# Editing a nanobody against a GST N-terminal domain protein

An arginine on a helix marks the site on this target, a GST N-terminal domain-containing protein from Desulfosarcina. Beside it lie a cluster of isoleucines and several strand and loop residues.

Target sequence: MLYCPEADATPITLYGLQTCGHCKSVRKLLRERRVPFRTIFVDMLIGESRNDTLRQLKRINPTLSFPMLIVGNQIIVGFKPADIENALAALPKQ

Starting nanobody: QVQLVESGGGLVQVGGSLRLSCVVSGSGVTLLLIGWYRQAPGKRREMVADINNNGNTFYAGSVKGRFTISRDNAKKTSYLQMNNVKPEDTGVYYCRLFLGRTYWGQGTQVTVSS

A model of the two together, with the target as the first chain:
Amino acid sequence: MLYCPEADATPITLYGLQTCGHCKSVRKLLRERRVPFRTIFVDMLIGESRNDTLRQLKRINPTLSFPMLIVGNQIIVGFKPADIENALAALPKQ
Amino acid sequence: QVQLVESGGGLVQVGGSLRLSCVVSGSGVTLLLIGWYRQAPGKRREMVADINNNGNTFYAGSVKGRFTISRDNAKKTSYLQMNNVKPEDTGVYYCRLFLGRTYWGQGTQVTVSS
């Protein structure tokens, strides 16, 4: 509610599954670092919205594996703290 | 702040060619997955072509072999080269950027006349 990072910069978006422990770990890391991010649970999407989302995700990650964290032009699959930290550090400063 | 602006639309004769451009602006923007969609009157918006950050291309079956998508990362621009156009190619062509979320352009009209 306080800040909408999507209006000013490339958003940080986590695509995940509700039952995925690695998704919880990624979200915990981002919250501890006080990083604004969006979470989209692909298993909660329905209809053509789900199909469109999965097509887009497969085109940037052919294995279509979760969690998938998008930070700028970087895609981080799974819980990889060092890669996440490096990707966050590489973002343009506001 | 991310903005997509299409250009190059217009009237083209059946069998002719047209080149569409989409310029993306905004701080920190990159072209993770950029593509083109189209919408004819009374129909749903449909994918025409996509190109990802590795340069891999994806086409709708109806345009494969006739249309070519490309990108210029330095200019933050995507191009759609439309060759051998058909009446069914008529519609509003929208640029779409997927970068953690989806961004749409305002569209450019393409009209194929016989």
């Amino acid at each position: 509610m306080l800040y909408c990072p999507e209006a000013d910069a490339t958003p940080i978006t986590l695509y995940g599954l509700q039952t995925c422990g690695h998704c919880k770990s990624v979200r915990k890391l981002l919250r501890e670092r006080r990083v604004p991010f969006r979470t989209i649970f692909v298993d909660m999407l329905i209809g053509e919205s789900r199909n469109d989302t999965l097509r887009q995700l497969k085109r940037i990650n052919p294995t279509l594996s979760f969690p998938m964290l998008i930070v700028g032009n970087q895609i981080i699959v799974g819980f990889k703290p060092a890669d996440i930290e490096n990707a966050l550090a590489a973002l343009p400063k506001q | 702040q991310v903005q997509l602006v299409e250009s190059g639309g217009g009237l083209v004769q059946v069998g002719g060619s047209l080149r569409l451009s989409c310029v993306v602006s905004g701080s920190g923007v990159t072209l993770l997955l950029i593509g083109w969609y189209r919408q004819a009157p009374g129909k749903r918006r449909e994918m025409v072509a996509d190109i990802n950050n590795n340069g891999n291309t994806f086409y709708a079956g109806s345009v494969k072999g006739r249309f070519t998508i490309s990108r210029d990362n330095a200019k933050k621009t995507s191009y759609l080269q439309m060759n051998n156009v058909k009446p069914e190619d008529t519609g509003v062509y929208y640029c779409r950027l997927f970068l953690g979320r989806t961004y749409w352009g305002q569209g450019t009209q393409v009209t194929v006349s016989s």

Every verdict on binding here comes from evaluating predicted complexes, so both structures and outcomes are computed, not measured. Residues are numbered sequentially along each chain, without an antibody scheme.

The arginine is target R59, initially surrounded by binder L33, D50, N52 and F58. Each variant is made from, and compared with, the template: the best design so far.

## Variant 1: L32->I and Y103->R

Q: What follows from L32->I in CDR1 together with Y103->R in CDR3?

A: The pair is disfavored by the calculation. Binder I32 keeps leucine's contacts with target I60 and N73 but loses I70 and I75. Binder R103 hydrogen-bonds to the target D8 backbone, whereas tyrosine only grazed P11. Binder F98 also loses contacts, so poorer hydrophobic packing is a plausible cause, though neither edit is isolated.

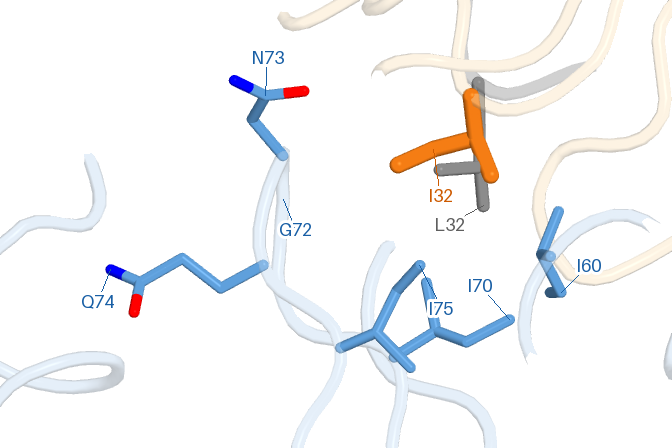
L32->I near target I60, I70, N73 and I75, with the old side chain gray, the new one orange and target residues blue. Each close-up shows one of several predicted models, with close polar atoms joined by dashes; the description keeps to bonds found in a majority of the models.

## Variant 2: N52->Q

Q: How does the longer amide of N52->Q fare in CDR2?

A: The modelled interaction gets much weaker. Asparagine's hydrogen bond to the target R59 backbone gives way to glutamine packing against target I60, which binder L32 stops touching. The added length probably fits poorly, despite new salt bridges elsewhere.

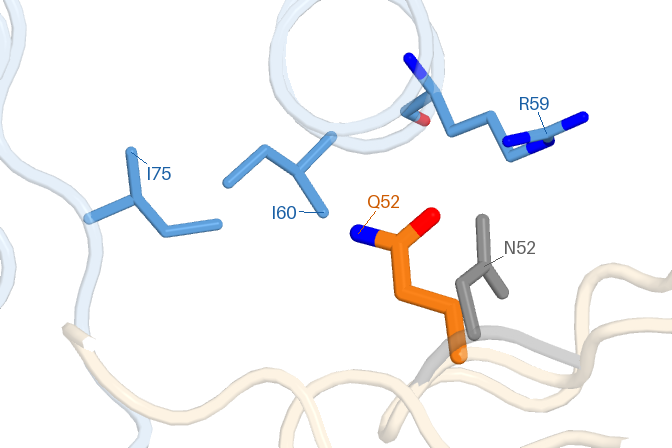
N52->Q beside target R59, I60 and I75.

## Variant 3: L33->G

Q: What happens when L33->G removes a CDR1 side chain?

A: This variant comes out far behind in the prediction. Leucine rests against target Q56, R59 and I60, while the glycine variant cannot be placed reliably. Lost packing and a more flexible loop may both contribute.

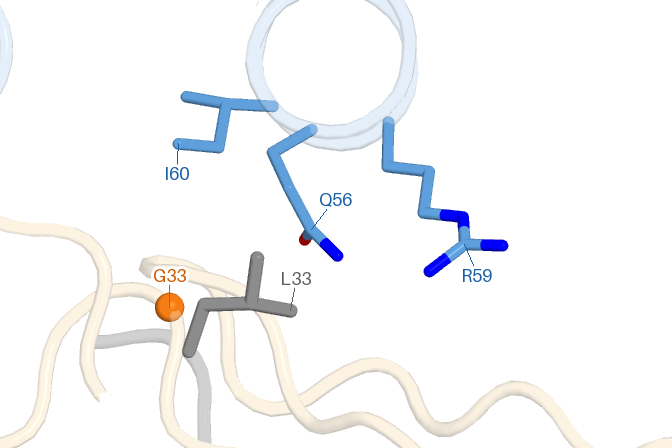
L33->G with target Q56, R59 and I60.

## Variant 4: F98->M

Q: How does F98->M, trading a ring for a flexible chain, affect CDR3?

A: It is predicted to be deleterious. Methionine still meets target Y15, Q56 and L57 but misses I60 and I70, suggesting that the broad ring covers this nonpolar surface better.

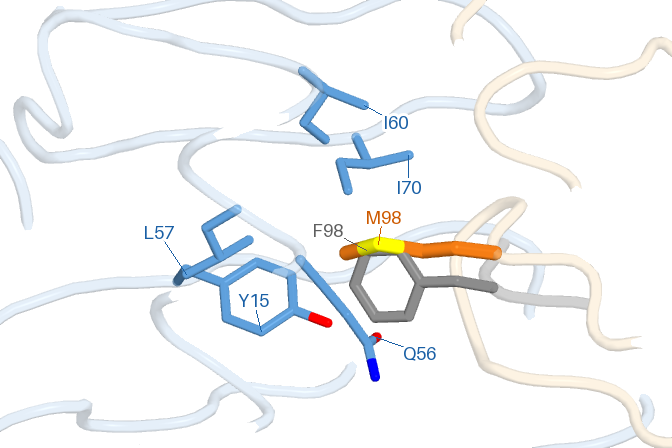
F98->M among target Y15, Q56, L57, I60 and I70.

## Variant 5: G100->F

Q: What does adding a ring to CDR3 with G100->F do?

A: The calculation favors it, and F100 enters the template. Glycine's backbone hydrogen bonds to target T13 and Y15 are replaced by packing against target R38, while the binder L99 backbone now bonds to Y15. Aromatic rings pair well with arginine, which may outweigh the packing that binder F98 and R101 lose.

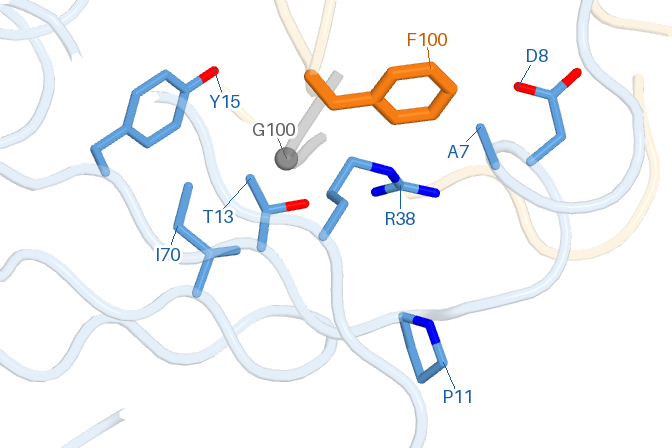
G100->F near target T13, Y15 and R38.

## Variant 6: R96->Y and R101->F

Q: What if R96->Y and R101->F turn two CDR3 arginines into aromatics?

A: The modelled interaction gets weaker. Binder Y96 still touches target Q56 but lacks arginine's salt bridge to target D52. Binder F101 reaches target A7 and R38, where arginine had no consistent partner. The whole nanobody shifts and binder L33 leaves target I60, so neither edit can be singled out.

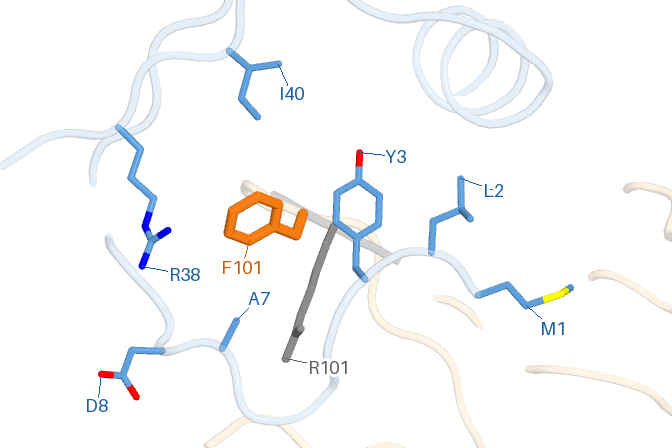
R101->F near target A7, D8 and R38.

## Variant 7: L99->G and F100->A

Q: How does shrinking two CDR3 neighbors, L99->G and F100->A, turn out?

A: The pair comes out ahead in the prediction, and both edits join the template. Binder G99 keeps the backbone bond to target Y15. Binder A100 exchanges the ring's contact with target R38 for packing against P11 and I70 and a backbone bond to T13. The pose shifts, returning binder F98 to target Y15 and binder R101 to target P11. Together, the small residues may let the loop settle against the target's strands.

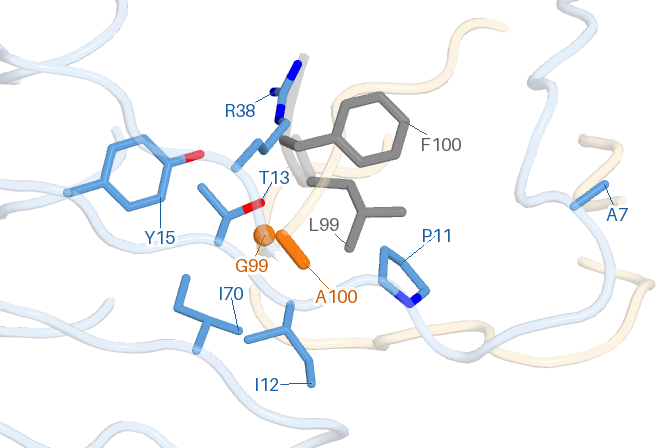
L99->G and F100->A with target P11, T13, Y15, R38 and I70.

## Variant 8: S27->G and N52->D

Q: What comes of S27->G in CDR1 plus N52->D in CDR2?

A: They are predicted to be neutral, and the template stays. Binder position 27 only brushes target D8 either way. The new aspartate loses asparagine's hydrogen bond to target R59, but binder N56 gains one. That compensation, with an unchanged side-chain length, may explain why aspartate is tolerated where glutamine is not.

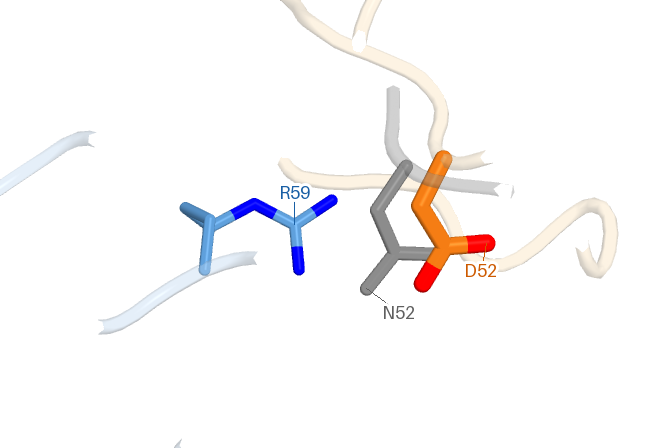
Binder N52->D beside target R59.

## Variant 9: R101->G

Q: What is the effect of R101->G in CDR3?

A: It is strongly disfavored by the calculation. Arginine lies against target P11, close to the like charge of R38, while glycine hardly reaches target T13 and R38. Lost packing or a looser loop presumably costs more than any relief from repulsion.

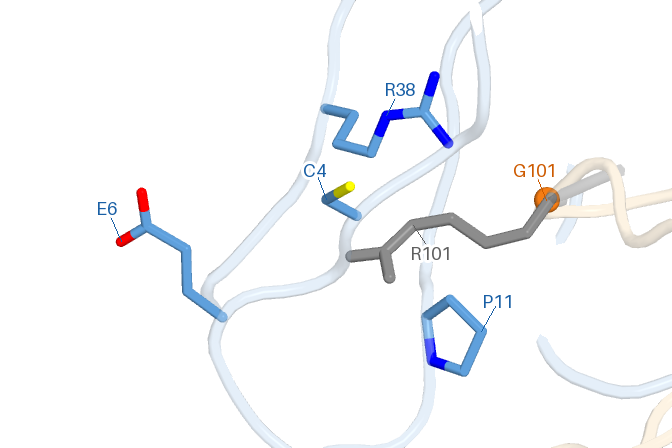
R101->G near target P11 and R38.

## Variant 10: G28->H and D50->E

Q: How do G28->H in CDR1 and D50->E in CDR2 perform together?

A: They come out about level in the prediction and are not kept. Where glycine made only glancing contact, histidine meets target D8, A9, T10 and P92, hydrogen-bonding to D8 and T10. Glutamate retains the salt bridge to target R59 and adds one to R55, while binder L33 loses target I60. The added contacts bring no clear predicted gain.

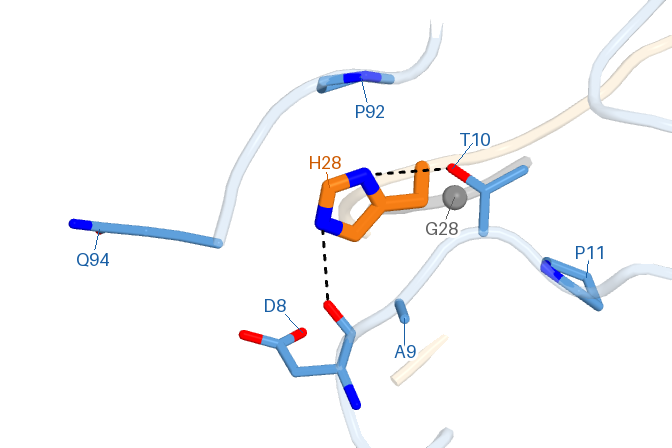
G28->H with target D8, A9, T10 and P92.

## Variant 11: L31->I and Y103->F

Q: What about L31->I in CDR1 with Y103->F in CDR3?

A: This combination falls behind in the prediction. Binder position 31 loses its backbone hydrogen bond to target N73, and position 103 its faint touch on target P11, although hydrogen bonds appear elsewhere. Isoleucine's branching near the backbone might disturb CDR1, but that edit is not tested alone.

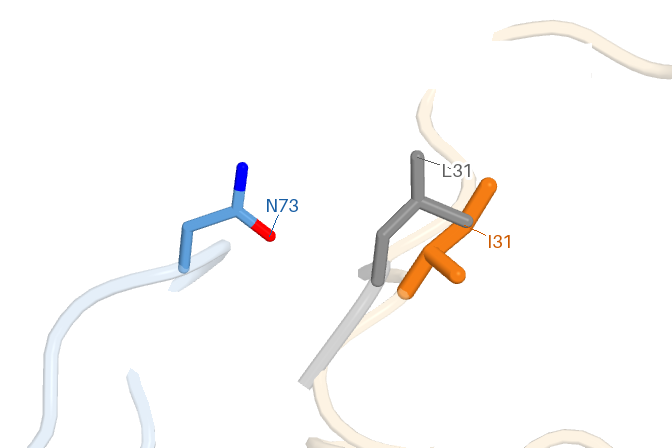
L31->I beside target N73.

## Variant 12: D50->W

Q: What happens when D50->W replaces a CDR2 acid with a large aromatic?

A: The edit is predicted to be highly deleterious. Aspartate forms a salt bridge with target R59, whereas tryptophan yields no trustworthy binding arrangement. Lost charge pairing, added bulk or both are likely responsible.

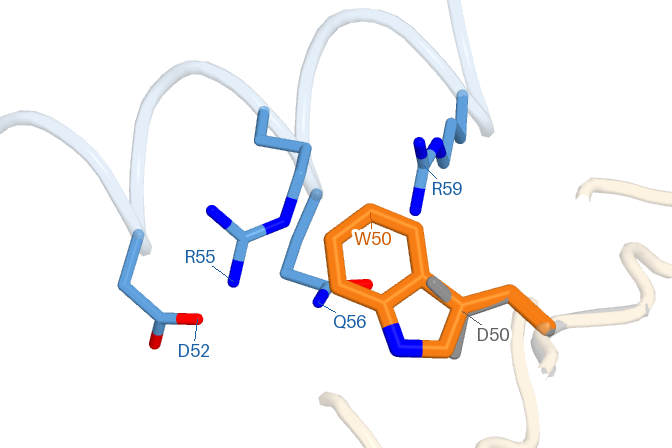
D50->W laid onto the template's pose, with target D52, R55, Q56 and R59.

## Variant 13: T30->S and F58->Y

Q: Where do T30->S in CDR1 and F58->Y in CDR2 leave the design?

A: The modelled interaction is essentially unchanged, so the template stands. Serine gives up threonine's packing against target G72 but keeps the hydrogen bond to its backbone. Tyrosine meets target R59 as phenylalanine does. Preserving the hydroxyl and the ring seems sufficient, even though binder R101 loses target P11.

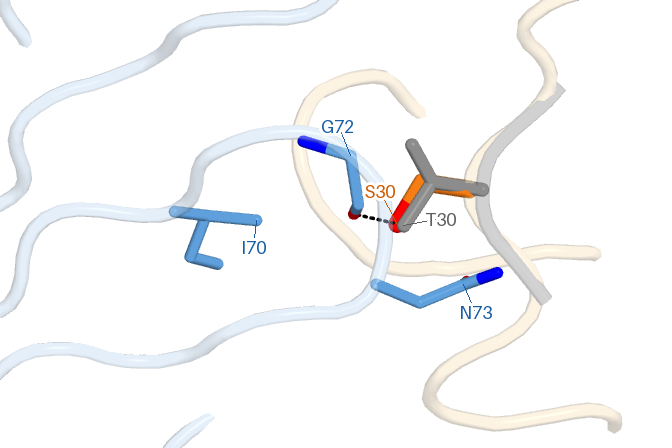
T30->S near target I70, G72 and N73.

## Variant 14: G99->L and R101->G

Q: How does CDR3 respond to G99->L combined with R101->G?

A: The calculation heavily disfavors the pair. Binder position 99 loses its backbone bond to target Y15, position 101 leaves target P11, and A100 loses target T13 and I70. R101->G is already very costly alone, so leucine's share is unclear.

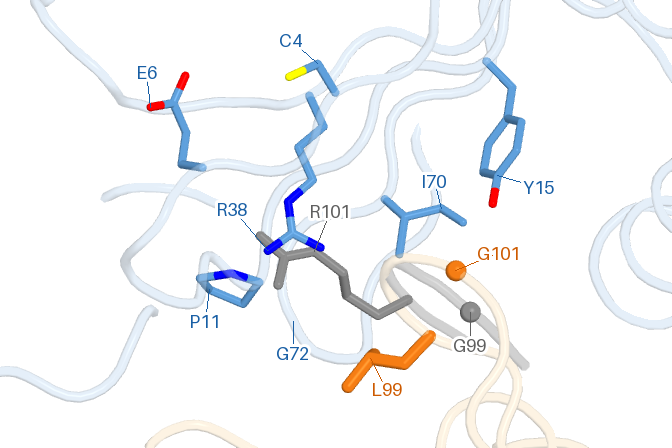
G99->L and R101->G with target P11, Y15, R38 and I70.

## Variant 15: R96->A

Q: What does trimming the start of CDR3 with R96->A do?

A: The predicted effect is neutral, and the template keeps R96. Arginine touches target Q56 but sits near the positive R55, while alanine has no lasting contact. Lost packing and reduced repulsion may roughly cancel.

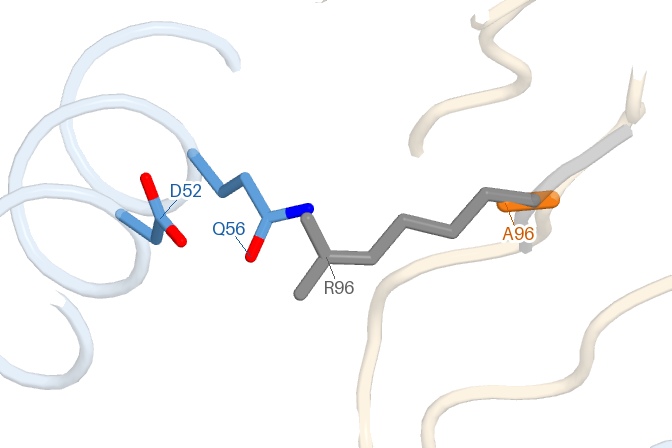
R96->A near target D52 and Q56.

## Variant 16: V29->L and L31->F

Q: What results from enlarging two CDR1 residues with V29->L and L31->F?

A: The modelled interaction weakens. Neither new residue holds a target contact, so binder V29's light touch on target N73 and binder L31's backbone bond to it both disappear. Binder L33 and R101 lose packing too. The added bulk may reshape CDR1.

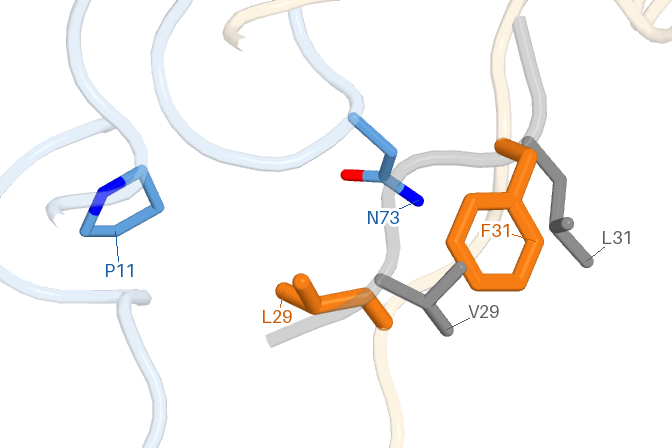
V29->L and L31->F with target P11 and N73.

## The resulting design

Variant 7 is the best overall. It differs from the start by L99->G and G100->A and comes out far ahead of it in the prediction, with a confidently modelled interface.

Final nanobody: QVQLVESGGGLVQVGGSLRLSCVVSGSGVTLLLIGWYRQAPGKRREMVADINNNGNTFYAGSVKGRFTISRDNAKKTSYLQMNNVKPEDTGVYYCRLFGARTYWGQGTQVTVSS

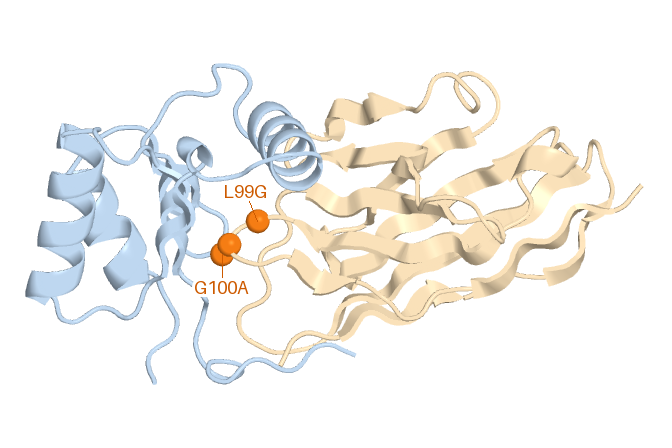
The final complex, with the target pale blue, the binder pale orange and side chains that differ from the start as orange spheres.

## What this target wants from a binder

Around target R59, the predictions favor an acid at binder position 50, a short polar residue at 52 and a retained aromatic at 58. Binder L32, L33 and F98 cover the surface around target I60. Small residues at binder 99 and 100 suit backbone bonding to target Y15 and T13, and binder R101 is preferred to glycine despite nearby target R38. In CDR1, a hydroxyl at 30 and the L31 backbone engage target G72 and N73.

The predictions argue most strongly against glycine at binder 33 or 101, tryptophan at 50 and glutamine at 52. Methionine at 98 is also disfavored, as are the tested pairs that replace L31 or L32.